Researcher: This site on a DUF4440 domain-containing protein from Aquirufa mixes aromatic and aliphatic side chains with lysines and arginines. A binder has to cover the nonpolar surface without leaving charges stranded away from water.

The target sequence is: MRNGFYLSLLFILLGLSDLHAQTPLDSLHQPIIRFFDGFSQLNTALFRQNTTPDFILLEAGMIWNIDTLVNKVKPNPTIAYERKNSFTFLTSEQKGDVAWVTYWNQAEIHRGDQIRNVRWLESVVLVRQSGRWKIRLMHSTPMPK

The starting minibinder is: SFLDQFPEDERDDVIDLIKEFIEDVEYRIKELREKGEDTPENIAKAIAEAYEYFKDQLFMRRV

Predicted complex (target, then binder):
């Protein structure tokens, strides 16, 4: 009874250890979704919260950092604004504390009386820092209409 | 023309941004007039602020 109890506890602890080593897909996808909520909410803190300090974004031959986004993502009370991004996740893979995710990203953007529908094919590298996944690198390819 | 620097499939979006810039300027000047603050200095500042916003939206249109 005593030896059987310790063996059962050991199996439970080993199972808990395996569970803690696995990352649910939501933990990889949520930083990406919340990053784009920064555009939708005009909330630049979301960019910083979901990226590493050395984050870079590559888009259309441009290199962006968080300071670029913070400087350019501004409210304008003169113009009604609404943006909603939606995602189709393609691959999500992890090796240790590094992960990479590919996805389609789509937004319907309302600005004043105008509506734009935009699509991107994107990839990100995420790193785990203090138990949280943060985006280290994003590459974005805007799609033609 | 100004539009020639953009891919053909982006030109309607750029036209929409230009329209929004014009409307933004008109609104800002109207607000200044309603407050009695439509000095040349304040009008110039309002135009400059609208233009900076327009440039940022134009630059970010692919992001």
């Amino acid at each position: 009874m005593r030896n059987g109890f310790y063996l059962s506890l050991l199996f439970i602890l080993l199972g808990l250890s395996d569970l803690h080593a696995q990352t649910p897909l939501d933990s990889l996808h949520q930083p990406i979704i919340r990053f784009f909520d920064g555009f939708s909410q005009l909330n630049t803190a979301l960019f910083r919260q979901n990226t590493t300090p050395d984050f870079i974004l590559l888009e259309a031959g441009m290199i962006w950092n968080i300071d670029t986004l913070v400087n350019k993502v501004k409210p304008n009370p003169t113009i009604a604004y609404e943006r909603k991004n939606s995602f189709t996740f393609l691959t999500s893979e992890q090796k240790g504390d590094v992960a990479w995710v590919t996805y389609w990203n789509q937004a319907e953007i309302h600005r004043g009386d105008q509506i734009r529908n935009v699509r991107w094919l994107e990839s990100v590298v995420l790193v785990r820092q203090s138990g949280r996944w943060k985006i280290r690198l994003m590459h974005s390819t805007p799609m033609p209409k | 023309s100004f539009l020639d620097q953009f891919p053909e499939d982006e030109r309607d979006d750029v036209i929409d941004l230009i329209k929004e810039f014009i409307e933004d300027v008109e609104y800002r000047i109207k607000e200044l007039r309603e407050k009695g603050e439509d000095t040349p200095e304040n009008i110039a500042k309002a135009i400059a602020e609208a233009y900076e916003y327009f440039k940022d939206q134009l630059f970010m249109r692919r992001v």

Modeller: The structures and binding effects here may look plausible, but all are computed rather than measured. The binder meets the site with two helices and its C-terminal tail. Each variant is made from, and compared with, the best design so far, called the template.

Researcher: What happens with asparagine in place of Glu20 and alanine in place of Arg28, both on the binder's first helix?

Modeller: That variant is predicted to bind worse. Glu20 forms a salt bridge with target Arg111, and Arg28 hydrogen-bonds to target Asn76. Asparagine has no charge and alanine's side chain cannot hydrogen-bond, so either edit could be responsible. The variant has no reliable placement from which to read new contacts.

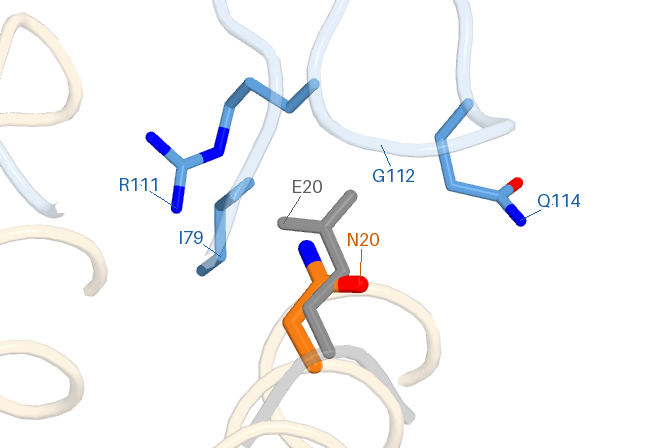
Asparagine in place of Glu20 is overlaid on the template's pose near target Arg111 and Gln114, with the old side chain gray, the new one orange and target residues blue. Only one of the repeated predictions is pictured each time, with dashes for its possible hydrogen bonds; a bond that most other predictions lack is treated as absent in the text.

Researcher: And glutamate in place of Asp24, with glycine in place of Asp56?

Modeller: The modelled interface deteriorates sharply. Asp24 hydrogen-bonds to target Asn76 and Thr78, while Asp56, on the second helix, pairs with target Lys72 and Lys74. The new contacts are uncertain, but glutamate may overreach, and glycine both removes a charge and tends to loosen helices.

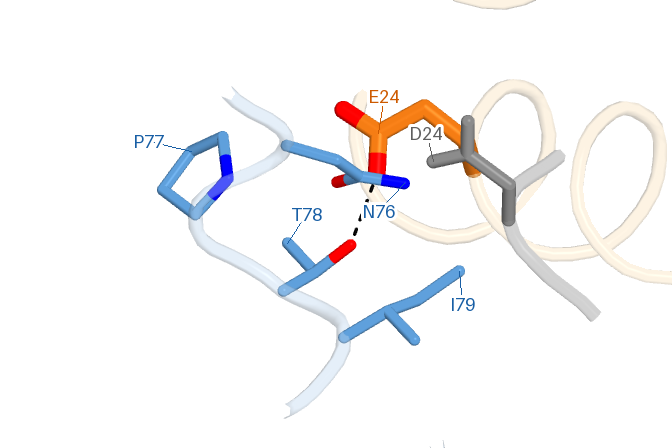
Glutamate in place of Asp24 is shown with target Asn76, Thr78 and Ile79.

Researcher: What about arginine in place of Asp12 and histidine in place of Tyr53?

Modeller: This pair is predicted to bind worse. Asp12 only grazes target Lys145, whereas Tyr53, on the second helix, lies against target Asn76, Ile79 and Arg111 and hydrogen-bonds to that arginine. The smaller ring may fall short, though a positive charge near the lysine could also hurt.

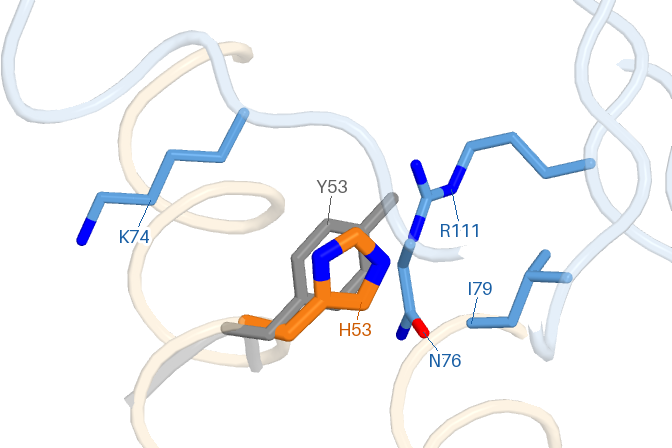
Histidine in place of Tyr53 is overlaid on the template's pose beside target Asn76, Ile79 and Arg111.

Researcher: Glutamate in place of Asp9, together with glutamine in place of Tyr27?

Modeller: The modelled interface deteriorates. Both sit on the first helix. Asp9 hardly reaches target Pro144 and Lys145, and glutamate keeps its charge. Tyr27 rests against target Thr78, so losing its broad ring seems the likelier cause, although the edits are not separated.

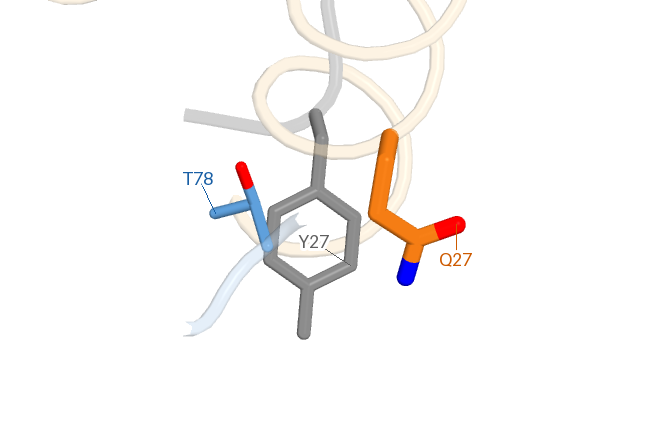
Glutamine in place of Tyr27 appears with target Thr78.

Researcher: How does glutamine in place of Tyr53 fare with asparagine in place of Asp56?

Modeller: The combination is predicted to bind worse. Both amides can hydrogen-bond, but they supply neither the ring beside target Arg111 nor the charge facing target Lys72 and Lys74. Polarity alone may be insufficient at one or both positions.

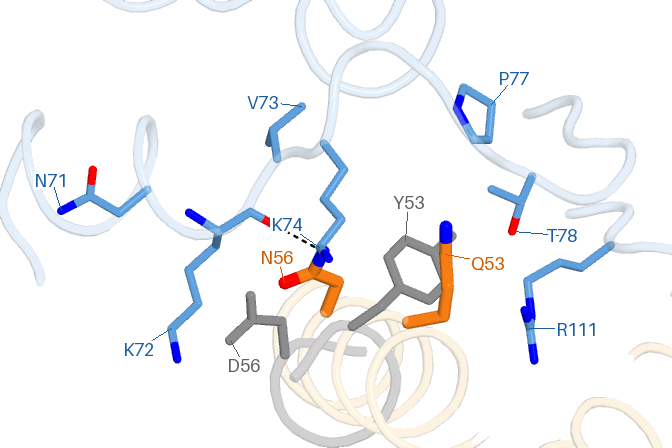
Glutamine in place of Tyr53 and asparagine in place of Asp56 are shown with target Lys72, Lys74 and Arg111.

Researcher: And just threonine in place of Asp56?

Modeller: It is predicted to bind far worse. Threonine cannot keep the salt bridges to the target lysines. Yet the variant carrying neutral asparagine suffers less, so charge is probably only part of it: threonine's branched shape may also suit this helical position poorly.

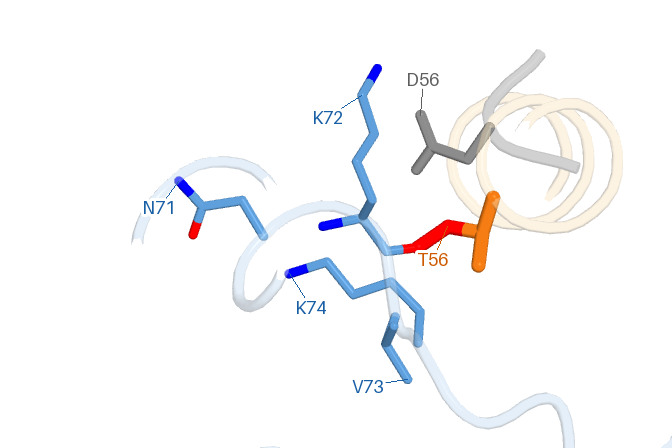
Threonine in place of Asp56 appears with target Asn71, Lys72, Val73 and Lys74.

Researcher: What about alanine in place of Phe59 and isoleucine in place of Val63?

Modeller: The modelled interface improves, and both edits enter the template. On the second helix, Phe59 touches target Met62, Trp64 and Lys72; alanine retains only the lysine. At the tail's tip, Val63 meets target Phe39, Glu59 and Trp64. Isoleucine keeps both aromatic contacts and the backbone hydrogen bond to target Arg83. Its extra carbon may fill that nonpolar patch better, or removing phenylalanine may relieve crowding. Neither edit can be credited alone.

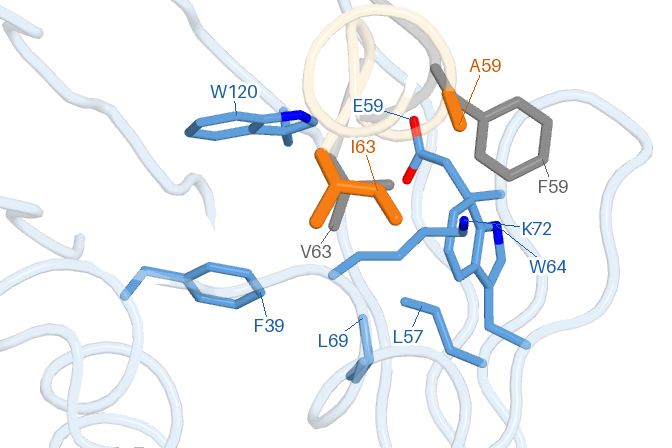
Isoleucine in place of Val63 and alanine in place of Phe59 are shown with target Phe39, Leu57, Trp64 and Lys72.

Researcher: On that template, what does glutamine in place of Tyr53 do by itself?

Modeller: The modelled interface deteriorates greatly. Here the tyrosine sits against target Asn76 and Ile79 and hydrogen-bonds to target Arg111. Flexible glutamine probably cannot reproduce a rigid ring holding a hydroxyl at its tip.

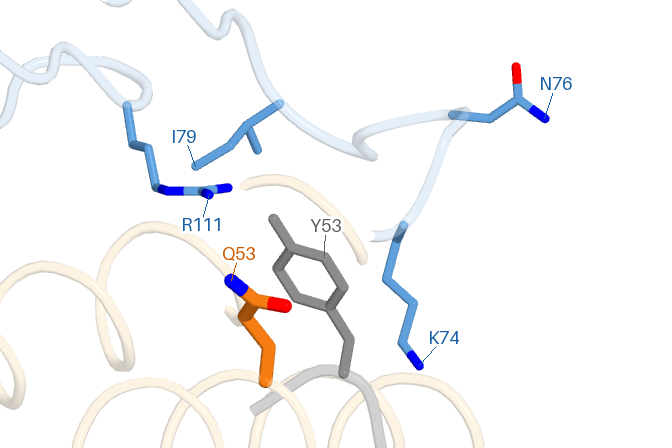
Glutamine in place of Tyr53 appears with target Asn76, Ile79 and Arg111.

Researcher: And leucine in place of Lys19?

Modeller: That variant is predicted to bind much worse. Lys19, on the first helix, only brushes target Gln114, and the leucine variant cannot be placed with confidence. The contacts do not explain so large an effect.

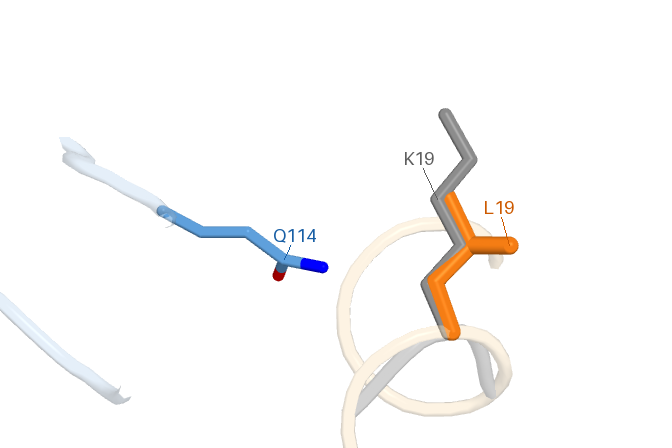
Leucine in place of Lys19 is overlaid on the template's pose near target Gln114.

Researcher: Threonine in place of Lys19, with glutamate in place of Arg61?

Modeller: Together they make the modelled interface deteriorate severely. Arg61, in the tail, hydrogen-bonds to target Arg116 through the backbone, which glutamate could in principle preserve. Reversing the charge might disturb the tail, but the leucine variant suggests that losing Lys19 could be enough.

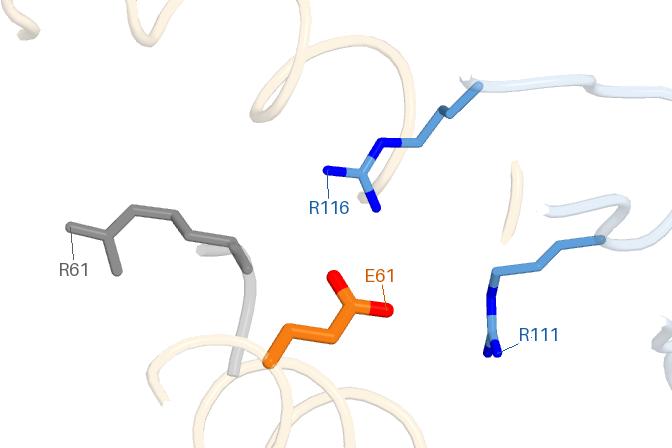
Glutamate in place of Arg61 is overlaid on the template's pose with target Arg111 and Arg116.

Researcher: What about histidine in place of Tyr53 alone?

Modeller: It is predicted to bind far worse. Histidine is aromatic and can hydrogen-bond, but its shorter reach may prevent it from engaging target Arg111 while covering target Asn76 and Ile79.

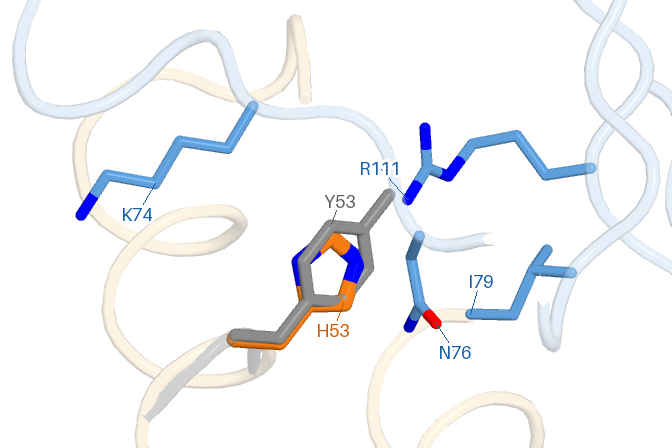
Histidine in place of Tyr53 is superimposed on the template's pose near target Asn76, Ile79 and Arg111.

Researcher: And arginine in place of Tyr53?

Modeller: The modelled interface deteriorates steeply. Arginine has the length, but would bring positive charge toward target Arg111, the tyrosine's hydrogen-bond partner. Repulsion is plausible, though there is no dependable structure to confirm it.

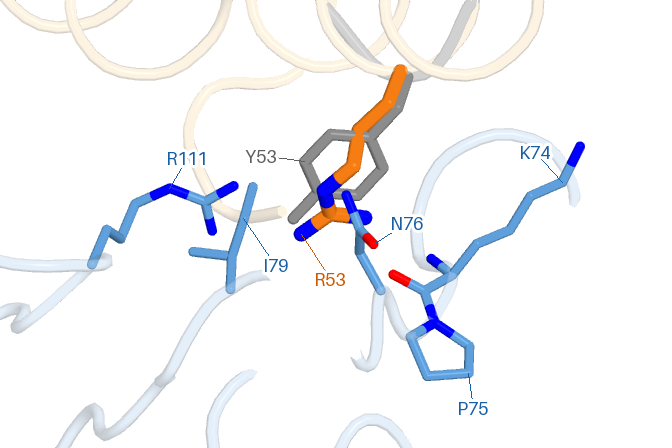
Arginine in place of Tyr53 is overlaid on the template's pose with target Lys74, Asn76, Ile79 and Arg111.

Researcher: What follows from serine in place of Glu20 and asparagine in place of Arg62?

Modeller: The result is predicted to bind much worse. Serine gives up the salt bridge to target Arg111. In the tail, Arg62 lies along target Glu59, Ala60 and Pro142, with a backbone hydrogen bond to target Trp120. Both replacements are shorter and may cover too little surface; their effects cannot be separated.

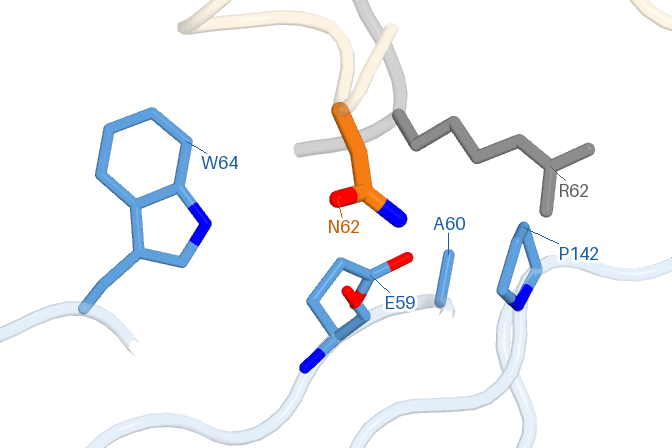
Asparagine in place of Arg62 is overlaid on the template's pose beside target Glu59, Ala60 and Pro142.

Researcher: Glycine in place of Asp12, with proline in place of Tyr53?

Modeller: The modelled interface deteriorates drastically. Asp12 has only a glancing contact with target Lys145. Proline lacks the aromatic ring and hydroxyl that meet target Asn76, Ile79 and Arg111. Both new residues also disfavor helices, so the binder's fold may suffer.

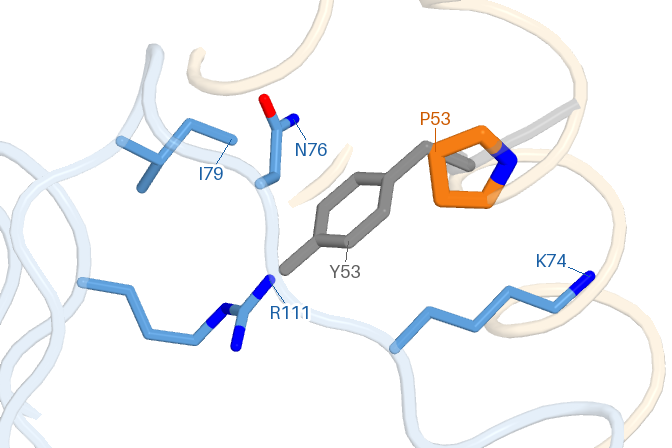
Proline in place of Tyr53 is superimposed on the template's pose with target Asn76, Ile79 and Arg111.

Researcher: How about tyrosine in place of Arg28?

Modeller: With that edit, the design is predicted to bind far worse. Arginine's flexible chain delivers a hydrogen bond to target Asn76, and a stiff ring may be unable to put a donor in the same spot. That would also fit the earlier variant with alanine here.

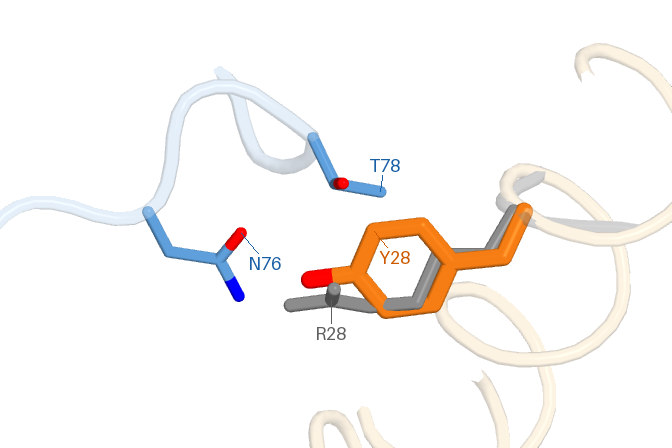
Tyrosine in place of Arg28 is overlaid on the template's pose near target Asn76 and Thr78.

Researcher: And valine in place of Glu20?

Modeller: This variant is predicted to bind far better and becomes the template. Glutamate touches target Ile79 and forms the salt bridge with target Arg111. Valine gives up that charge pairing but nestles against both residues and target Gln114. Nearby, binder Lys19 now rests on Gln114, and binder Glu23 meets target Asp113 and hydrogen-bonds to its backbone, while binder Tyr53 loses contact with Ile79.

A compact nonpolar group may suit the target's isoleucine and the hydrocarbon stretch of its arginine better than a carboxylate, which is costly to strip of water. Asparagine and serine would lose the charge without offering that surface, though both come with other edits.

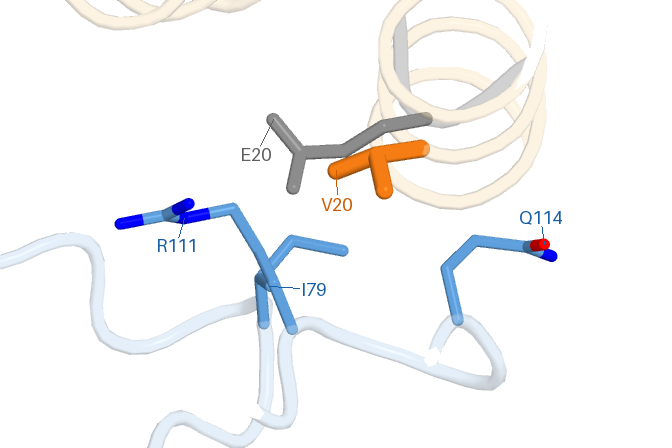
Valine in place of Glu20 is shown with target Ile79, Arg111 and Gln114.

Researcher: What about lysine in place of Met60?

Modeller: The modelled interface deteriorates sharply. Met60, on the second helix, fits against target Trp64, Lys72 and Val73. Lysine's placement is uncertain, but it would probably put a charge on largely nonpolar surface, next to another lysine.

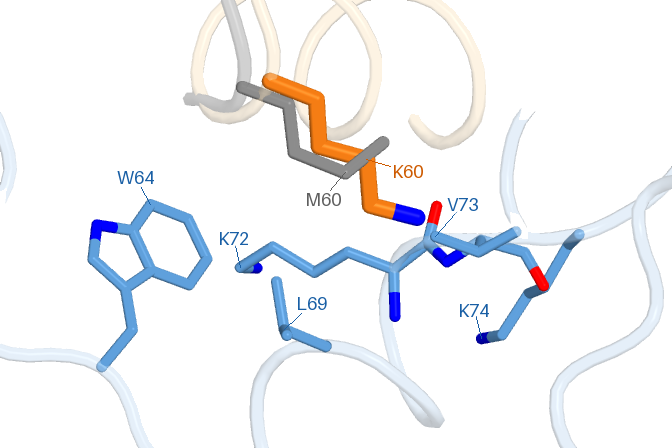
Lysine in place of Met60 is overlaid on the template's pose with target Trp64, Lys72 and Val73.

Researcher: Which design comes out best overall?

Modeller: The one with valine in place of Glu20, alanine in place of Phe59 and isoleucine in place of Val63. It is predicted to bind far better than the start, and its interface is modelled with confidence.

Its sequence is: SFLDQFPEDERDDVIDLIKVFIEDVEYRIKELREKGEDTPENIAKAIAEAYEYFKDQLAMRRI

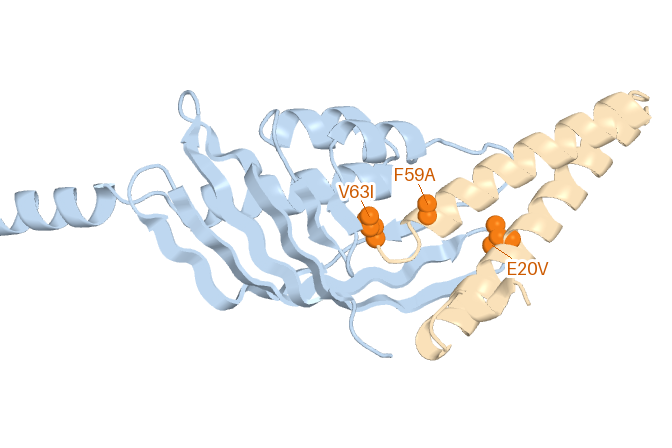
The whole final complex is shown with the target pale blue, the binder pale orange and side chains that differ from the start as orange spheres.

Researcher: So what does this target want from a binder?

Modeller: The predictions favor nonpolar side chains at binder positions 20, 60 and 63: valine between target Ile79, Arg111 and Gln114, methionine against target Trp64 and Val73, and isoleucine against target Phe39, Leu57 and Trp64. The isoleucine is supported only in combination with binder Ala59.

Around these, they favor keeping the binder's Tyr53 for target Arg111, its acidic Asp56 for target Lys72 and its Arg28 for target Asn76, along with its Lys19, whose role is less clear. Paired edits give weaker support to the binder's Asp24 and Tyr27 along the target loop, and to its Arg61 and Arg62 in the tail, which makes backbone hydrogen bonds to the target's strands.

They argue against replacing binder Tyr53, neutralizing position 56, putting lysine at 60 or tyrosine at 28, and probably against glycine or proline in the helices. A salt bridge is not automatically worth keeping: at position 20, the predictions prefer nonpolar packing.